Scientist: The target is an acylphosphatase from Bacteroidota: MIRYKVVITGKVQGVFFRKYALEKGRELQLTGWVCNQPDGSVLSMAQGTPEAVEAFIEWCRTGSPSAAVAAVYTEELPASSLPAFHIRN

The starting nanobody, numbered sequentially along its chain, is: QVQLVESGGGLVQAEGSLRLSCLVSGDTVDLYRIGWYRQAPGKQREFVARIFGRNYIKYADSVRGRFTISKDNSKKTLYLQMGSLQPEDTAVYYCRLDYPRDYWGQGTQVTVSS

Modelled complex:
């Protein structure tokens, strides 16, 4: 199990990014969350198998249909207990 | 800006070996998500091998056991050691760095003759 902090920049708010990320995270059986940040980016804390986390990050390059993703920043963190993947306010 | 320059391609006979290199240049480059893709004539580009994070490596099934991916972070260089080459490995090989955004090299030709 690995944990990644993922910051997604671009036109990524107001385009249903979090809804699609939730669906993707559940499909990949991730734990963690996704939220909008005040600076216009989307932040996710994603935990799962290396394969699942990598697939999630790859998906973030495209994002939702209306998104225009500019960059995806990642940072590996120590794994710990996280609830099932959800949208955080 | 980040630039990727592949080298080491060429003509080789079947069962031969080649080592490809990809030099990554530019400001502040971490090789967290870097790999090789290839495109044969008339085909779509396909995944070959990738290093994700510190040491998570994935290979396409068609190259597993024959190809070895590695990197040298101090030299900002990604490598692909290709062994037991077959004509179906003939393709343009592309280096891809996906951090923090998507970067591609221009490719290097590998031609494997029978």
């Amino acid at each position: 199990m690995i944990r990644y902090k993922v910051v997604i920049t671009g036109k990524v708010q107001g385009v249903f990014f979090r809804k699609y990320a939730l669906e993707k995270g559940r499909e990949l059986q991730l734990t963690g969350w996704v939220c909008n940040q005040p600076d216009g980016s989307v932040l996710s804390m994603a935990q799962g198998t290396p394969e699942a986390v990598e697939a999630f990050i790859e998906w973030c390059r495209t994002g939702s249909p209306s998104a225009a993703v500019a960059a995806v920043y990642t940072e590996e963190l120590p794994a710990s207990s996280l609830p099932a993947f959800h949208i955080r306010n | 800006q980040v630039q990727l320059v592949e080298s080491g391609g060429g003509l080789v006979q079947a069962e031969g070996s080649l080592r490809l290199s990809c030099l990554v240049s530019g400001d502040t480059v971490d090789l967290y998500r870097i790999g090789w893709y290839r495109q044969a004539p008339g085909k779509q580009r396909e995944f070959v091998a990738r290093i994700f994070g510190r040491n998570y490596i994935k290979y396409a099934d068609s190259v597993r056991g024959r190809f070895t991916i590695s990197k040298d972070n101090s030299k900002k260089t990604l490598y692909l050691q290709m062994g037991s080459l077959q004509p179906e490995d003939t393709a343009v090989y592309y280096c891809r760095l996906d951090y923090p955004r998507d970067y591609w090299g221009q490719g290097t030709q590998v031609t494997v003759s029978s």

All structures and outcomes here are computed predictions, not measurements. What happens with F52W and R54L in the binder's CDR2, plus Y99H in CDR3?

Colleague: The modelled interface deteriorates, and the mutant has no reliable placement. In the starting design, F52 rests against target Y4, E54 and I57, R54 only grazes the target, and Y99 hydrogen-bonds to the backbone of target T74. Tryptophan may crowd its site, or the shorter histidine may miss that bond. The start remains the incumbent, the best design so far.

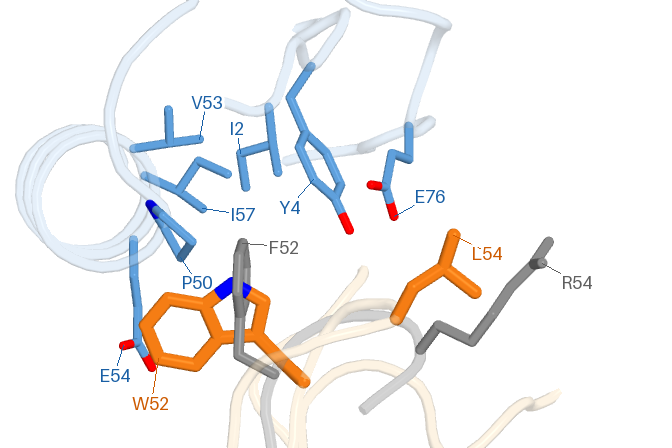
F52W and R54L overlaid on the earlier pose near target Y4, E54 and E76, with old side chains gray, new ones orange and target residues blue. In every panel, a dashed line is a polar contact in that particular model; a bond that most other predictions lack is treated as absent in the text.

Scientist: What about G53A with R101N?

Colleague: The modelled interface is essentially unchanged. In CDR2, alanine's methyl firms up a faint contact with target Y4. In CDR3, asparagine only brushes target A71, where arginine sat snugly. These small effects may cancel, and neither mutation is kept.

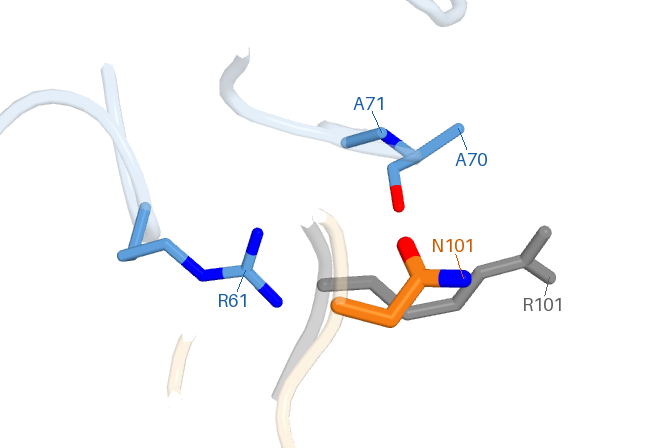
R101N beside target R61, A70 and A71.

Scientist: And Y32L with R33L, in CDR1?

Colleague: Here the modelled interface deteriorates, leaving the pose uncertain. Binder Y32 has no steady contact to lose, but R33 forms a salt bridge with target E58. Leucine cannot replace that charge pairing, which may matter in this setting.

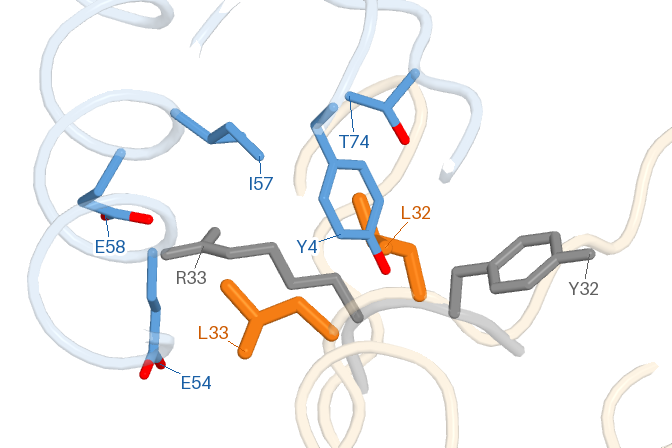
Y32L and R33L with target Y4, E54, E58 and T74.

Scientist: Suppose we combine F52W, D98F and Y99F.

Colleague: The modelled interface deteriorates, with no dependable pose. Phenylalanine at binder position 98 cannot keep aspartate's salt bridge to target R61, and at 99 it lacks the hydroxyl for bonding to the target's T74 backbone. Either loss, or tryptophan's bulk, could be responsible.

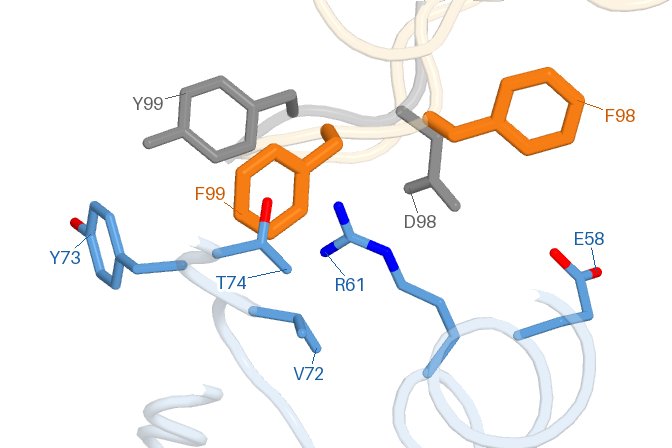
D98F and Y99F overlaid on the earlier pose near target E58, R61 and T74.

Scientist: How does Y32L fare with R50K?

Colleague: It improves the modelled interface. In CDR2, arginine 50 paired with target E54, whereas lysine bridges both E54 and E58, acidic neighbours on one helix face. Binder L32 just reaches target T74, and D98 loses its close fit against target R61. The extra charge pairing is a plausible cause, though it is not isolated. This mutant becomes the incumbent.

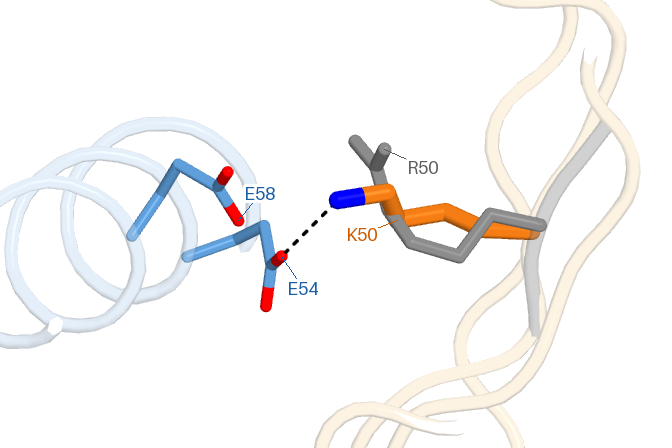
R50K beside target E54 and E58.

Scientist: From there, what do K50I, G53Y and Y99R do?

Colleague: The modelled interface deteriorates sharply, and the binder has no clear placement. Isoleucine removes the charge facing target E54 and E58, tyrosine adds a large ring where glycine had no side chain, and arginine replaces the aromatic lying against target Y73 and T74.

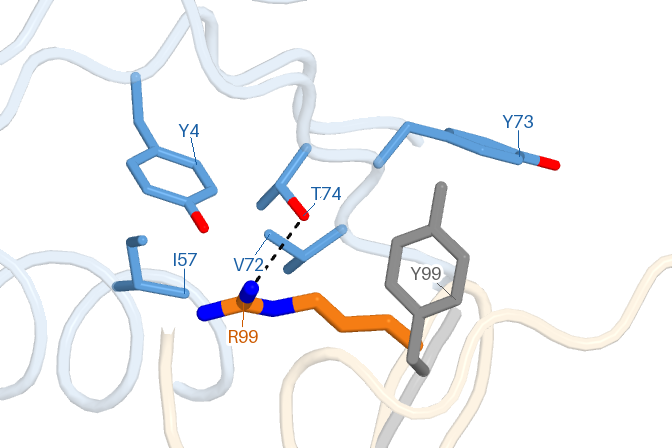
Y99R among target I57, V72, Y73 and T74.

Scientist: What of F52W, Y56W and R96H?

Colleague: There is a large deterioration in the modelled interface, with the pose unresolved. Binder Y56, in CDR2, lies against target I2 and P50 and hydrogen-bonds to E76. Tryptophan changes that geometry and adds bulk near the enlarged position 52. In CDR3, the mostly neutral histidine is a poor substitute for R96's salt bridge to target E58.

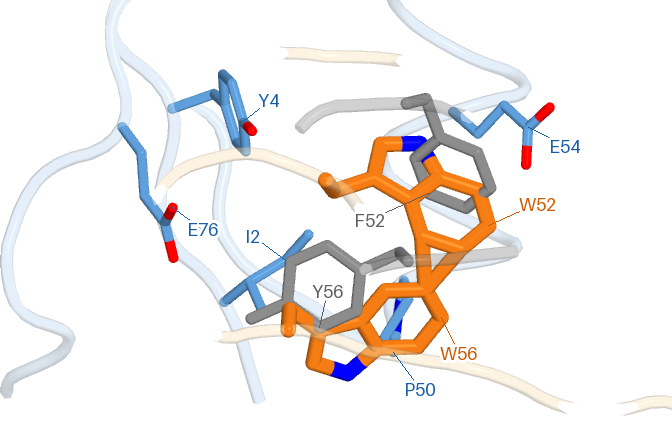
F52W and Y56W near target I2, P50, E54 and E76.

Scientist: And K50F, F52Y and Y99W together?

Colleague: The modelled interface deteriorates badly, and no trustworthy pose emerges. Phenylalanine puts an uncharged ring where lysine paired with the target's glutamates. The other mutations enlarge aromatics already touching target P50 and E54, or Y73 and T74, so crowding may contribute.

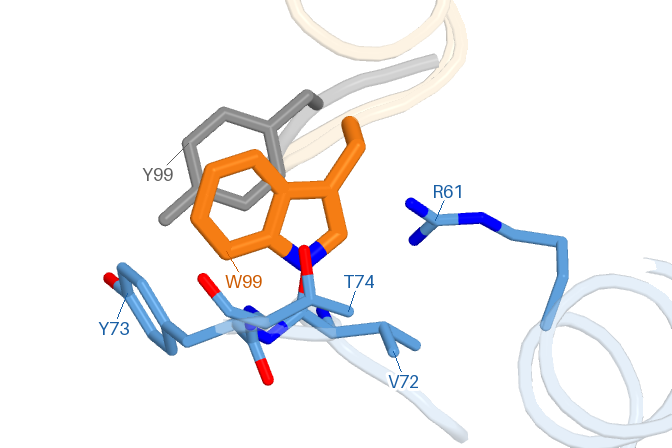
Y99W overlaid on the earlier pose near target R61, V72, Y73 and T74.

Scientist: What happens with L32V, R96A and Y99L?

Colleague: This mutant's modelled interface deteriorates. Valine grazes target T74 as leucine did, but alanine gives up the salt bridge to target E58. Binder L99 turns to target I57, R61 and V72, abandoning the bond to T74, and P100 loses its backbone bond to R61. Binder D102 gains a salt bridge with target R61, but the new contacts apparently do not repay the losses.

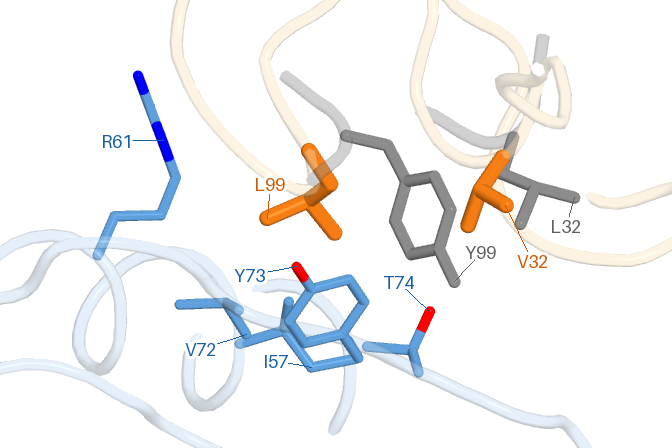
Y99L and L32V with target I57, R61, V72 and T74.

Scientist: How about G53I, R54K and P100F?

Colleague: The modelled interface deteriorates greatly, leaving the placement in doubt. Binder P100, in CDR3, sits against target Y73 and makes backbone hydrogen bonds with R61 and V72. Proline's rigidity may hold that geometry. Positions 53 and 54 make only faint contacts, though a branched isoleucine could strain a loop built around glycine.

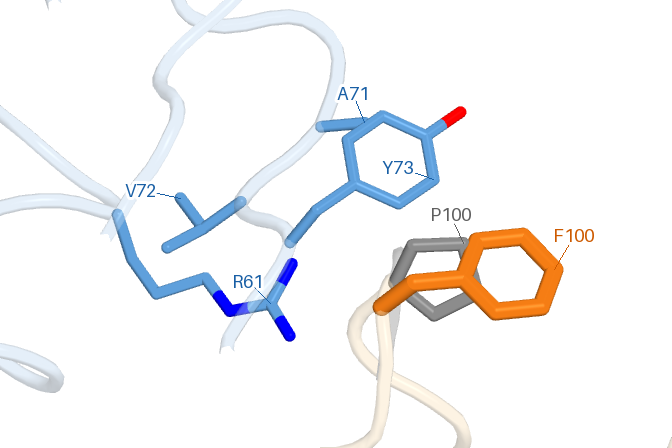
P100F beside target R61, A71, V72 and Y73.

Scientist: And F52W with R54T and Y99L?

Colleague: A steep deterioration of the modelled interface follows, without a settled pose. Leucine removes tyrosine's bond to the target's T74 backbone, and threonine removes a positive charge near target E76. Tryptophan at 52 keeps appearing in mutants that cannot be placed, suggesting limited room by target P50 and E54, but it never appears alone.

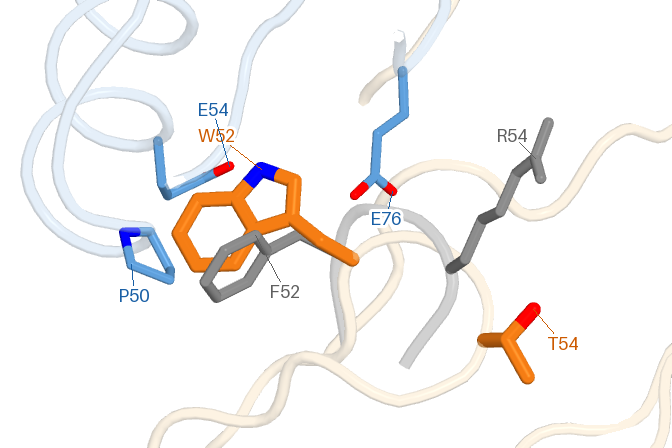
F52W and R54T overlaid on the earlier pose near target P50, E54 and E76.

Scientist: What do F52L, R101N and D102R give?

Colleague: The modelled interface improves greatly. Binder L52 keeps the contacts with target P50 and E54 and adds a backbone hydrogen bond to Y4, perhaps because a smaller side chain lets the loop approach. N101 settles against target A71. At CDR3 position 102, aspartate only skimmed target R61, whereas arginine forms a salt bridge with E58, despite lying near R61's like charge.

Binder K50 and R96 release target E58, while R33 gains contact with target Y4 and T74. The credit belongs to the combination, which becomes the incumbent.

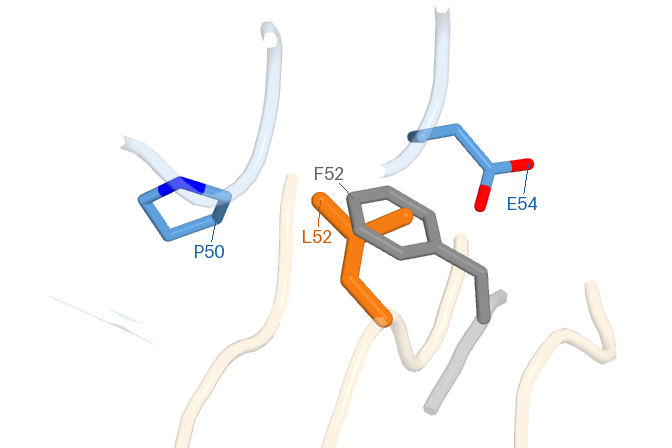
F52L beside target P50 and E54.

Scientist: On that background, what about R33L and G53A?

Colleague: The modelled interface deteriorates markedly, and the pose becomes unreliable. Binder R33 now lies along target Y4, I57 and T74 and forms a salt bridge with E54, which leucine cannot do. Alanine adds a methyl where glycine skims target I2, Y4 and E76. The lost charge is one possible explanation.

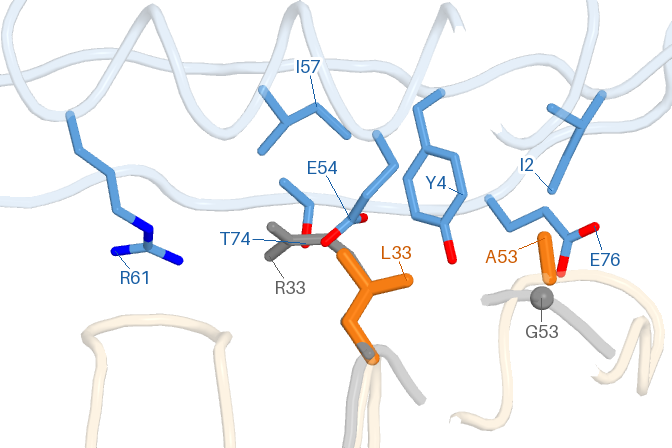
R33L and G53A overlaid on the earlier pose near target I2, Y4, E54 and T74.

Scientist: And R33Q, L52I and Y56G?

Colleague: They deteriorate the modelled interface severely, with no credible pose. Glutamine lacks the charge for target E54, and isoleucine branches nearer the backbone that bonds to target Y4. Glycine strips away the ring covering target I2 and P50, along with its hydrogen bond to the backbone of M1.

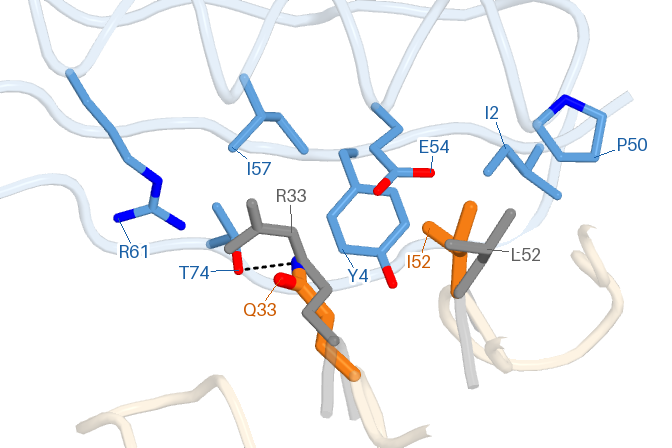
R33Q and L52I near target Y4, P50, E54 and I57.

Scientist: What if K50R, L52F and N101R restore those starting residues?

Colleague: The modelled interface deteriorates a great deal. The pose shifts, and binder L32 takes over target Y4, I57 and T74 from R33. R50 still pairs with target E54 and R101 gains a bond to the target's A70 backbone, but F52 loses both the Y4 bond and the P50 contact. Since R102 is still present, it seems insufficient to sustain the earlier gain.

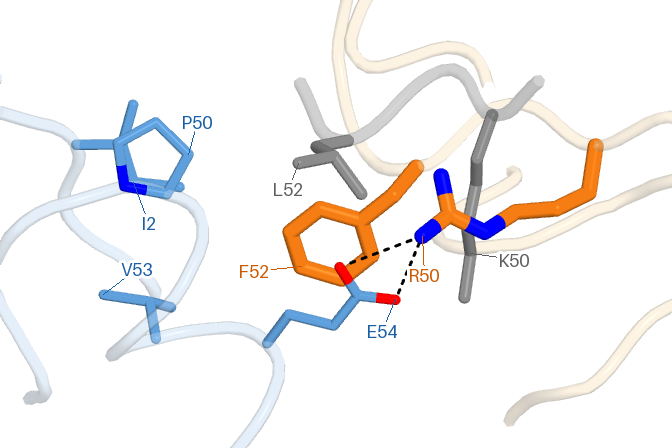
L52F and K50R near target I2, P50, V53 and E54.

Scientist: How does R33L do with D98N?

Colleague: The modelled interface deteriorates heavily, and the binder's position is uncertain. Leucine again removes the salt bridge to target E54. Binder D98 bonds to target R61 through its backbone but sits near the like charges of E54 and E58. Asparagine should ease that repulsion, yet this pair fares poorly.

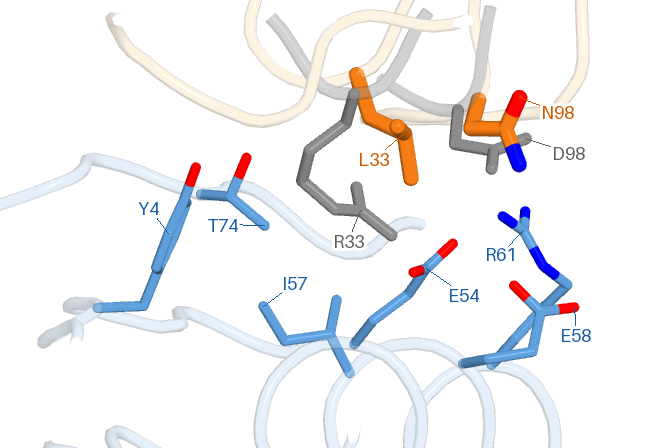
R33L and D98N among target Y4, E54, E58 and R61.

Scientist: What about R33T, K50R and L52W?

Colleague: Deterioration of the modelled interface is large, with no firm pose. Threonine is uncharged and probably too short to span target Y4, I57 and T74. Arginine keeps the charge facing target E54, while tryptophan puts bulk where leucine fits beside target P50.

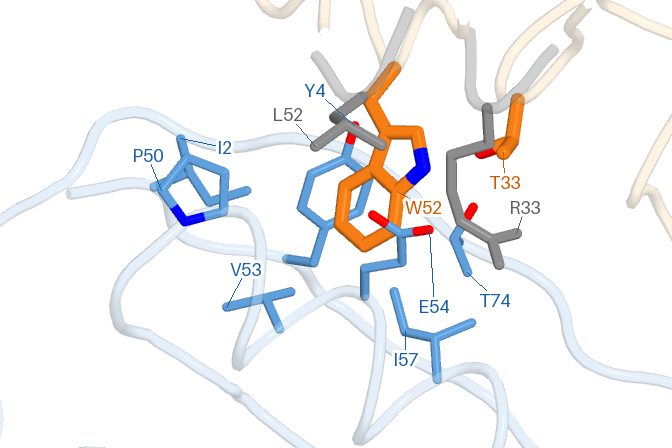
L52W and R33T near target Y4, P50, E54 and T74.

Scientist: And R54I, Y56T and N101R?

Colleague: The modelled interface deteriorates strongly and cannot be placed with confidence. In the incumbent, binder R54 grips target E76 through a salt bridge and hydrogen bonds, and isoleucine cannot supply the side chain's share of these. Threonine removes the ring against target I2 and P50, and arginine lengthens the residue beside target A71.

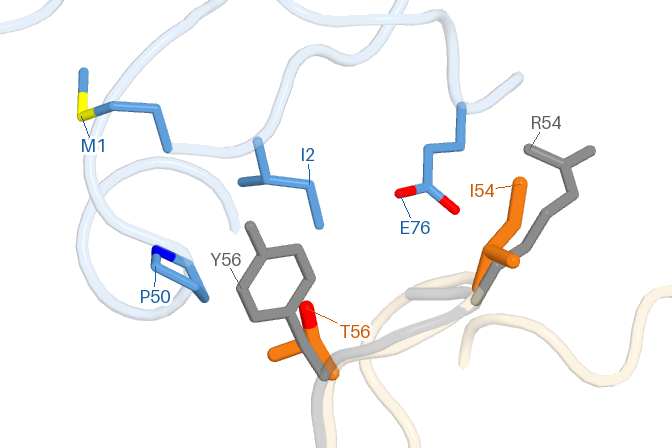
R54I and Y56T overlaid on the earlier pose near target M1, I2, P50 and E76.

Scientist: What happens with R33L, G53A and D98N together?

Colleague: The modelled interface improves, and this mutant becomes the incumbent. Binder L33 keeps contact with target Y4 and T74, giving up the E54 salt bridge but also the repulsion from R61. A53 nestles against target I2. N98 keeps the backbone bond to target R61 without a negative charge near E54 and E58. Binder Y99 leaves target Y73 for I57 and hydrogen-bonds to E58, while P100 loses its bond to R61 and L52 its contact with P50.

R33L fared badly with either partner alone, so both are needed alongside it here. Removing the opposite charges at 33 and 98 together may preserve a balance, but the contacts do not explain why one methyl at 53 matters so much.

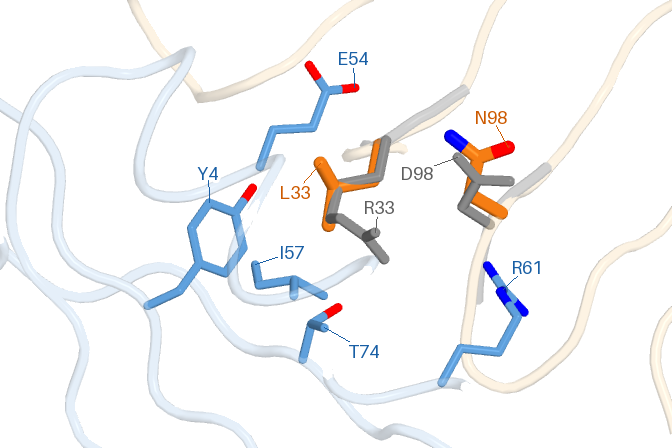
R33L and D98N with target Y4, E54, R61 and T74.

Scientist: Which design is best overall, and what does this target want?

Colleague: That last mutant is best, with a confidently modelled interface that improves greatly on the start. It carries Y32L, R33L, R50K, F52L, G53A, D98N, R101N and D102R: QVQLVESGGGLVQAEGSLRLSCLVSGDTVDLLLIGWYRQAPGKQREFVAKILARNYIKYADSVRGRFTISKDNSKKTLYLQMGSLQPEDTAVYYCRLNYPNRYWGQGTQVTVSS

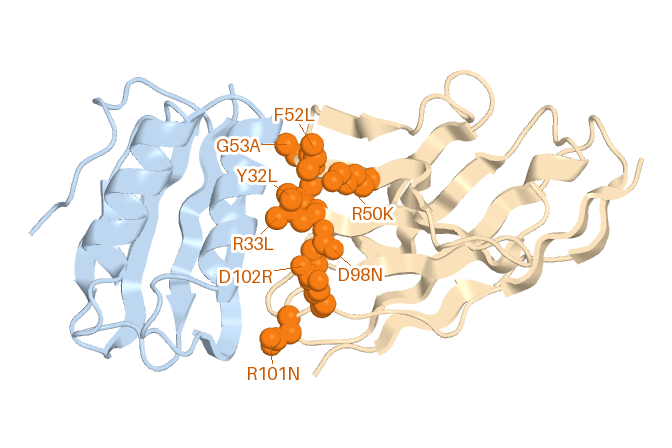
The final complex, with the target pale blue, the binder pale orange and side chains that differ from the start as orange spheres.

Colleague: The predictions favor positive side chains facing the target's glutamates: binder K50 at E54 and R102 at E58 on the helix, and R54 at E76 on a strand. They favor modest nonpolar residues nearby, with binder L33 against target Y4 and T74, A53 against I2, and L52 bonding to Y4 through its backbone. Binder Y56 supplies a ring over target P50.

In CDR3, they favor neutral N98 by target R61, Y99 with its ring against I57, V72 and T74 and its hydroxyl free to hydrogen-bond, and P100 pairing backbone to backbone with target V72.

They disfavor tryptophan at binder position 52, large residues at 53, uncharged residues at 50, and replacing Y56, Y99 or P100, although all of these were tried only alongside other mutations. Leucine at 33 is favored only with A53 and N98, so those residues are best treated as a set.